# Substitutions in an antibody Fv modelled against an ANR family regulator

The target was an ANR family transcriptional regulator from Pasteurellaceae, and the sequence used may represent a single domain of it. The site was a largely helical surface combining basic, amide and hydrophobic side chains.

Target sequence: MDEKEQKHKEVAEKAAETERNGDYEKAARYWTKASLLTAKSAEFNWCNARSQFCQRMATRPFTGASK

Starting antibody Fv: VH: QVQLPESGPRLVKPSETLSLTCSVSGESIISIDTLWTWIRQHPGKGLEWIGNIYDEEVINYSPSLKTRLTISIDTSKNQFYLRLNSATAADTAVYYCARIRLDQVTPFVSAHLMDVWGQGTTVTVSS VL: DIVMTQSPLSLPVTPGEPASISCRSSQSLLGSNGYNYVDWYLQKPGQSPQLLIYLASNRASGVPDRFSGSGSGTYFTLKISRVEAEDVGVYYCMQNLQHPPTFGQGTKVEIK

In silico complex, binder last:
Amino acid sequence: MDEKEQKHKEVAEKAAETERNGDYEKAARYWTKASLLTAKSAEFNWCNARSQFCQRMATRPFTGASK
Amino acid sequence: QVQLPESGPRLVKPSETLSLTCSVSGESIISIDTLWTWIRQHPGKGLEWIGNIYDEEVINYSPSLKTRLTISIDTSKNQFYLRLNSATAADTAVYYCARIRLDQVTPFVSAHLMDVWGQGTTVTVSS
Amino acid sequence: DIVMTQSPLSLPVTPGEPASISCRSSQSLLGSNGYNYVDWYLQKPGQSPQLLIYLASNRASGVPDRFSGSGSGTYFTLKISRVEAEDVGVYYCMQNLQHPPTFGQGTKVEIK
């Protein structure tokens, strides 16, 4: 396996774990980093979509409707 | 407003190391959606990509320069750096740093935009 | 590396008239997502390059609507619907599909 693609998988797993733990700012950063470690366009775009989701979650104002 | 001044020696002797600094002002060099880039422009010729850096672990180099090239980042100084060993006359160029912003074109497609460039610094490699 | 070839290399223009610059790539720049990974830059005299168009046809922020990009696969065009004096400089296309990103040779646009 390409060393860069192995690193991609490791960082993507870290991003997912961080997201599950609710640390959305850090998860967004890991997702963007994962997107930069793959040459596959589907994985690049998926990771960036997760990063954008996490960025929105990290900056979402409290509304009382949040769970 | 983001500015990216380049600095370093303007004259480098052959076989010595070309070293440049890009100082980022107007934003933090650490950002979720930003990479930092070196580009050069040879006399009477076009633009050549040198490499980019996201952090200490994610760095990309031009294959033609990779064996001589180091790009690094210092977050405490808000700077990133170019080192090119074993300089030759072929390395004479105007050197630019630039910002790549990752931007969402659609919810499913992102693009790399080199949307902010430094003013450029001329480096001459000559004996 | 993907070779980008621009035509023409020199383009004298009269203000108020349209202008067109082409860029041809040695390989298709059409990604699996249906987007073409071509960007266009303008370098005005004495200035650093500035982004005009990304992903073949999207105007960057602040770029006037007289600039438009089109094309697919291996052939791409930048058009200026009505050239203004401030549009002089060197225009570059760039592919960003594969590393290393590579530029065309440039097209110098100047007033006749």

All structures and binding changes described here were computed, and none was measured experimentally. Antibody residues carry the prefix H: (heavy chain) or L: (light chain) and are numbered sequentially along each chain; residues without a prefix belong to the target. Each step was made on, and compared with, the best design so far, called the reference.

## Step 1. H:Tyr54

H:tyrosine 54, in CDR-H2, was changed to leucine. The tyrosine had rested against Thr32, Lys33 and Leu36. This substitution was predicted to diminish binding severely and was dropped. No reliable pose emerged, so new contacts could not be assigned. Leucine is hydrophobic but probably could not cover the same surface as a broad aromatic ring.

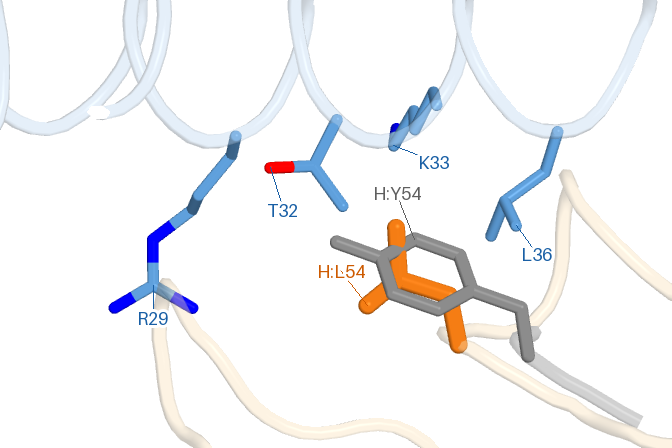
H:Tyr54 to leucine beside Arg29, Thr32, Lys33 and Leu36, with the old side chain in gray, the new one in orange and target residues in blue. Only one of the repeated predictions is pictured each time, with dashes for its possible hydrogen bonds; the discussion ignores those that don't recur across predictions.

## Step 2. H:Asn60 and L:His99

H:asparagine 60 (CDR-H2) was changed to aspartate and L:histidine 99 (CDR-L3) to arginine. The asparagine had formed a hydrogen bond with Lys4, while the histidine had no consistent target contact. The pair came out ahead in the prediction and became the reference.

H:Asp60 made a salt bridge with Lys4, whereas L:Arg99 placed a positive charge near that same lysine. The salt bridge was the more plausible source of the gain, but neither substitution was tested alone.

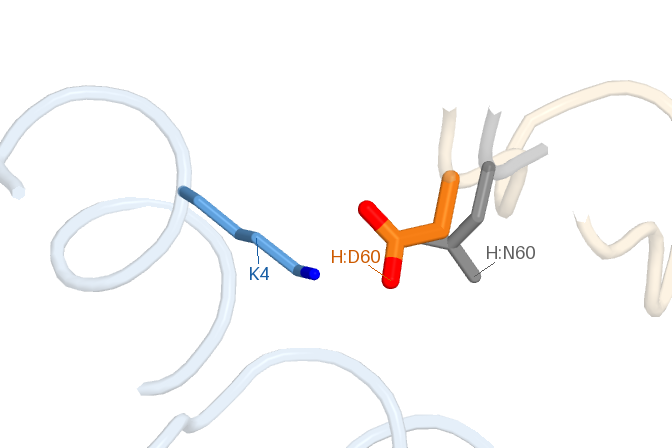
H:Asn60 to aspartate, shown with Lys4.

## Step 3. H:Ile30 and H:Gln104

H:isoleucine 30 (CDR-H1) became valine and H:glutamine 104 (CDR-H3) became asparagine. The former had only grazed Arg29, and the latter had lain against Gln52. Predicted binding was essentially unchanged, and the reference stayed as it was. Each shorter residue kept its predecessor's contact, suggesting that modest trimming was tolerated here when the chemistry was preserved.

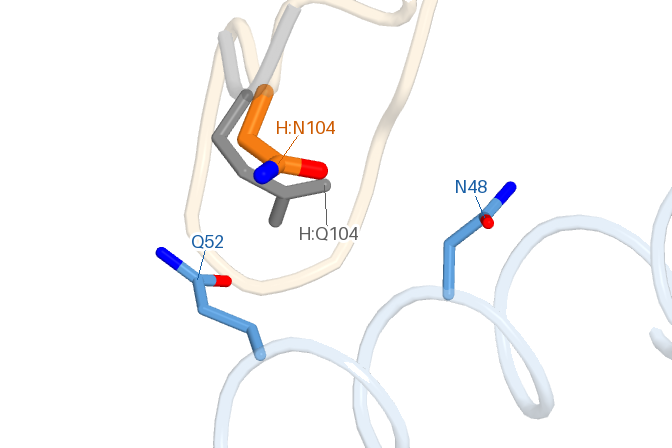
H:Gln104 to asparagine, shown with Asn48 and Gln52.

## Step 4. H:Leu35

In CDR-H1, H:leucine 35, which had been in contact with Leu36, was changed to isoleucine. The variant was predicted to bind far worse and was not kept.

The isoleucine found no stable partner, and the pose shifted. H:Ile32 gained contact with Thr32, and H:Thr34 and H:Tyr54 formed backbone hydrogen bonds with Lys33. However, H:Ser31 lost its backbone hydrogen bond to Arg29, and H:Asp33 lost its hydrogen bonds to Gln52 and Gln55. Isoleucine branches closer to the backbone than leucine, which may have spoiled the fit to Leu36 and displaced the loop.

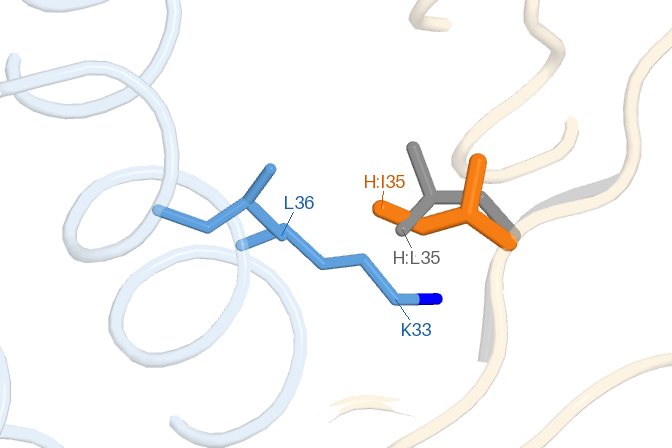
H:Leu35 to isoleucine near Lys33 and Leu36, with the old binder superimposed on the new pose.

## Step 5. H:Leu102 and H:Gln104

Within CDR-H3, H:leucine 102 was changed to tyrosine and H:glutamine 104 to leucine. They had contacted Phe44 and Gln52, respectively. This design fell far behind in the prediction and was discarded. It gave no dependable pose. A tyrosine might have crowded Phe44, and a leucine might have suited the polar Gln52 poorly, but the effects could not be separated.

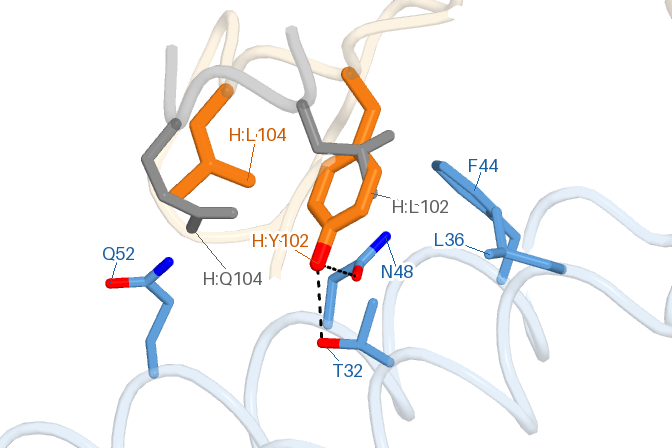
H:Leu102 to tyrosine and H:Gln104 to leucine, shown with Thr32, Leu36, Phe44, Asn48 and Gln52.

## Step 6. L:Asn33

L:asparagine 33, in CDR-L1, was changed to aspartate. The asparagine had made only marginal contact with Asn45. The substitution was predicted to boost binding and was carried forward. L:Asp33 formed a hydrogen bond with Asn45, probably because a carboxylate of nearly the same size was a stronger acceptor for the target's amide.

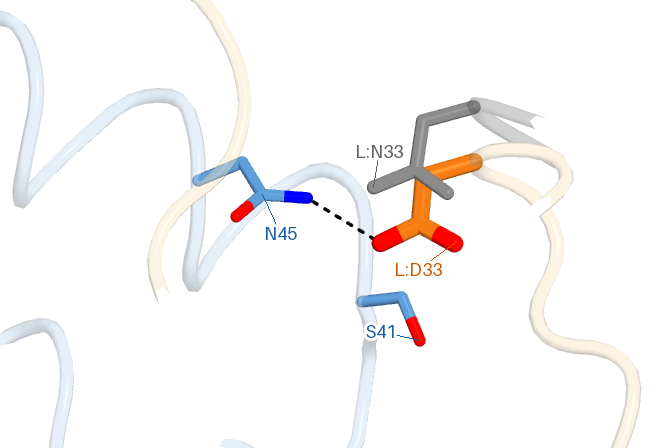
L:Asn33 to aspartate, shown with Ser41 and Asn45.

## Step 7. H:Ile32 and H:Val109

H:isoleucine 32 (CDR-H1) was changed to aspartate and H:valine 109 (CDR-H3) to leucine. The isoleucine had nestled among Ala28, Arg29 and Gln55, while the valine had just brushed Asn45. Together they were predicted to diminish binding sharply, and neither was retained. The complex could not be modelled with confidence. Replacing a well-packed hydrophobic side chain with a charge could have been costly even beside Arg29, although this step did not isolate that effect.

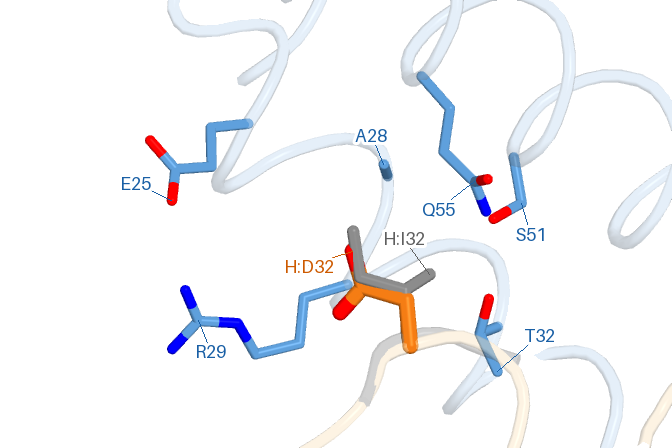
H:Ile32 to aspartate, shown with Glu25, Ala28, Arg29, Thr32, Ser51 and Gln55.

## Step 8. H:Gln104 and H:Phe108

In CDR-H3, H:glutamine 104 became tryptophan and H:phenylalanine 108 became tyrosine. The glutamine had lain against Gln52, and the phenylalanine had scarcely reached Asn45. The design was predicted to bind much worse, so the reference stood.

H:Trp104 contacted Asn48 as well as Gln52, H:Tyr108 remained peripheral, and H:Asp55 gained a salt bridge with Arg29. Meanwhile, H:Asp33 lost its hydrogen bond to Gln52, and H:Ser110 no longer lay against Phe44 and Asn48. The bulky indole may have disturbed its neighbors, though a role for the tyrosine was not excluded.

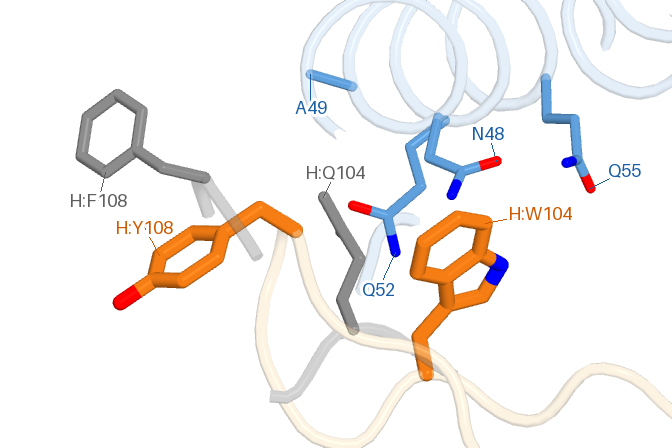
H:Gln104 to tryptophan and H:Phe108 to tyrosine, shown with Asn48, Ala49, Gln52 and Gln55.

## Step 9. L:Gln98

L:glutamine 98, a CDR-L3 residue with no persistent target contact, was changed to leucine. The variant came out behind in the prediction and was set aside. The leucine also lacked a lasting partner, so the contacts did not explain the loss.

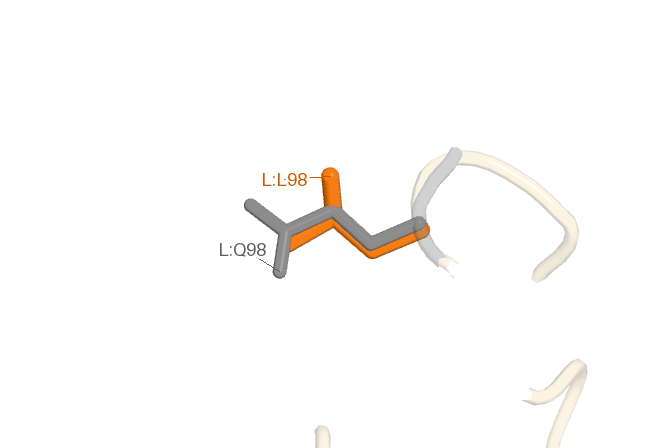
L:Gln98 to leucine, with no target residue close enough to be drawn.

## Step 10. H:Tyr54 and L:Leu97

H:tyrosine 54 was again changed to leucine, this time with L:leucine 97 (CDR-L3) to aspartate. In the current reference the tyrosine touched Arg29, Thr32, Lys33 and Leu36, while L:Leu97 had no regular contact with the target. The combination was predicted to bind far worse and was dropped. No trustworthy pose was obtained. Given step 1, removing the tyrosine could have accounted for this, leaving the effect of L:Asp97 unknown.

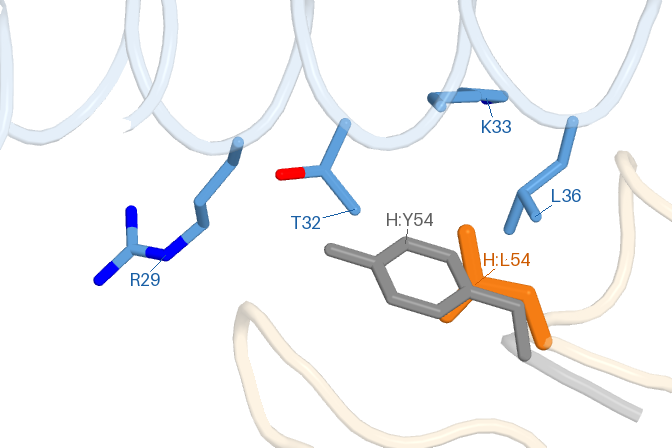
H:Tyr54 to leucine, shown with Arg29, Thr32, Lys33 and Leu36.

## Step 11. H:Tyr54

H:tyrosine 54, still lying across Arg29, Thr32, Lys33 and Leu36, was changed to valine. This variant also finished far behind in the prediction and was not adopted. Its placement on the target was uncertain. The results for leucine and valine together suggested that a smaller aliphatic group could not stand in for the phenolic ring.

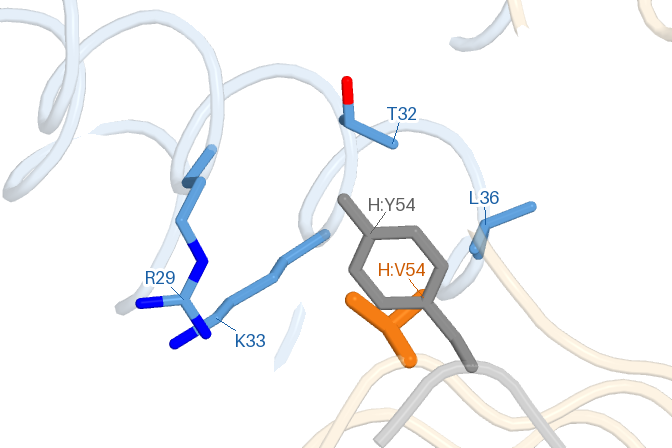
H:Tyr54 to valine, shown with Arg29, Thr32, Lys33 and Leu36.

## Step 12. H:Glu57

H:glutamate 57 (CDR-H2), which had formed a salt bridge with Lys33, was changed to threonine. The substitution was predicted to diminish binding and was left out. H:Thr57 made a hydrogen bond with Lys33 and a backbone hydrogen bond with Lys7. These neutral interactions apparently did not compensate for losing a negative charge beside the lysines.

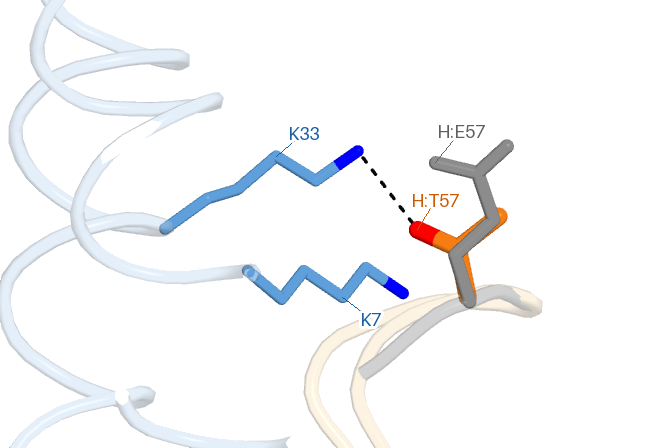
H:Glu57 to threonine, shown with Lys7 and Lys33.

## Step 13. H:Asp33 and H:Leu35

In CDR-H1, H:aspartate 33 was changed to glutamine and H:leucine 35 to phenylalanine. The aspartate had been hydrogen-bonded to Gln52 and Gln55, and the leucine had met Leu36. The pair was predicted to bind much worse and was discarded.

H:Gln33 lay against Gln55 and kept a hydrogen bond to it, but lost the one to Gln52. H:Phe35 still contacted Leu36. The missing bond, the lost charge or the added bulk could each have contributed.

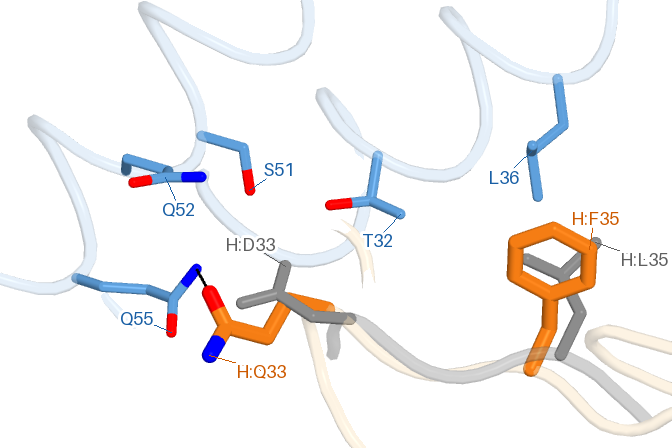
H:Asp33 to glutamine and H:Leu35 to phenylalanine, shown with Thr32, Leu36, Ser51, Gln52 and Gln55.

## Step 14. H:Val109

H:valine 109, in glancing contact with Asn45, was changed to leucine, now on its own. It came out behind in the prediction and was not carried forward.

The leucine remained marginal to Asn45, while salt bridges appeared between H:Asp55 and Arg29 and between H:Glu57 and Lys7, so the contacts offered no explanation. The loss was smaller than in step 7, implying that H:Asp32 had added to that larger decline.

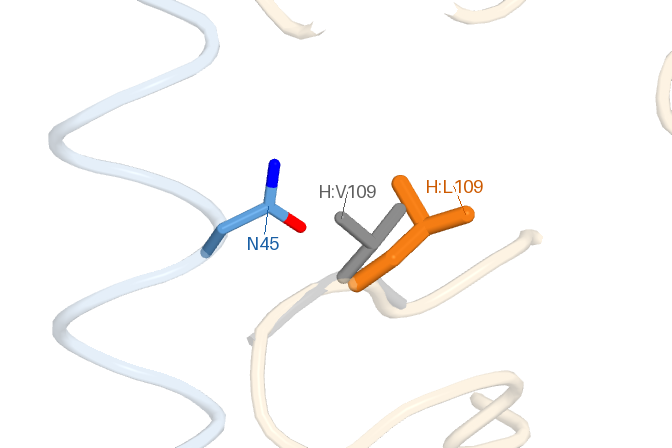
H:Val109 to leucine, shown with Asn45.

## Step 15. H:His112

H:histidine 112 (CDR-H3), which had rested against Phe44, was changed to arginine. The variant was predicted to bind better and became the reference. H:Arg112 retained the contact with Phe44. Its longer chain may have covered the ring better or allowed a cation–π interaction, but the contacts did not establish either.

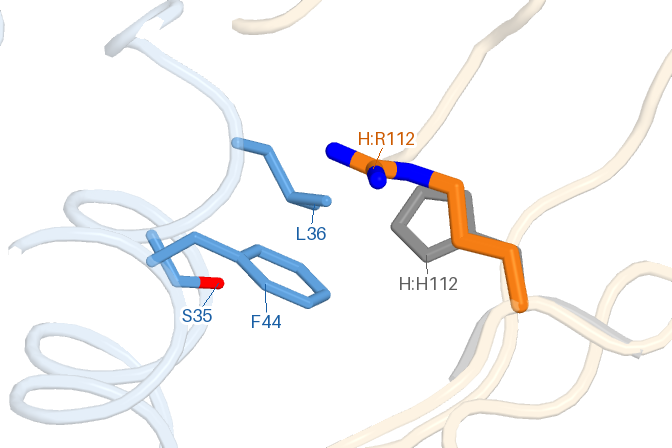
H:His112 to arginine, shown with Ser35, Leu36 and Phe44.

## Resulting design

The best design was that of step 15, combining H:Asp60, H:Arg112, L:Asp33 and L:Arg99. It was predicted to bind far better than the starting Fv, and its interface was modelled with confidence. The hydrogen bond from L:Asp33 to Asn45 was not evident in this model, although neighboring L:Ser32 formed one with Ser41.

Best sequence: VH: QVQLPESGPRLVKPSETLSLTCSVSGESIISIDTLWTWIRQHPGKGLEWIGNIYDEEVIDYSPSLKTRLTISIDTSKNQFYLRLNSATAADTAVYYCARIRLDQVTPFVSARLMDVWGQGTTVTVSS VL: DIVMTQSPLSLPVTPGEPASISCRSSQSLLGSDGYNYVDWYLQKPGQSPQLLIYLASNRASGVPDRFSGSGSGTYFTLKISRVEAEDVGVYYCMQNLQRPPTFGQGTKVEIK

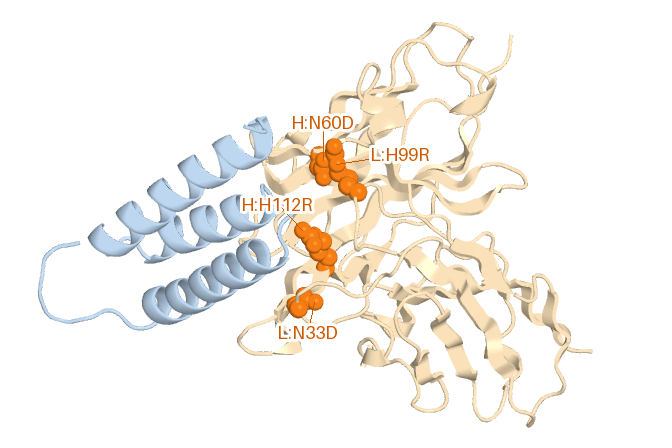
The complete final complex, with the target in pale blue, the binder in pale orange and side chains that differ from the start as orange spheres.

## What the predictions favored

The heavy chain carried most of the interface. The predictions favored closely fitted packing along the helix from Ala28 to Leu36, with tyrosine at H:54, leucine at H:35 and isoleucine at H:32. Around Phe44, the preferred design had leucine at H:102, a small serine at H:110 and arginine at H:112.

Acidic side chains suited the target's lysines: H:Asp55 and H:Glu57 faced Lys33, and H:Asp60, introduced together with L:Arg99, faced Lys4. Aspartates also suited its amides, at H:33 near Gln52 and Gln55 and at L:33 near Asn45. An amide side chain, glutamine or asparagine, was accommodated at H:104.

The predictions argued against smaller aliphatic residues at H:54, isoleucine at H:35, loss of the charge at H:57, and leucine at H:109 or L:98. Evidence against a charge at H:32 or a large hydrophobic group at H:104 came only from paired substitutions. Added contacts did not ensure better predicted binding, and every variant seen to lose the hydrogen bond between H:Asp33 and Gln52 fell far behind.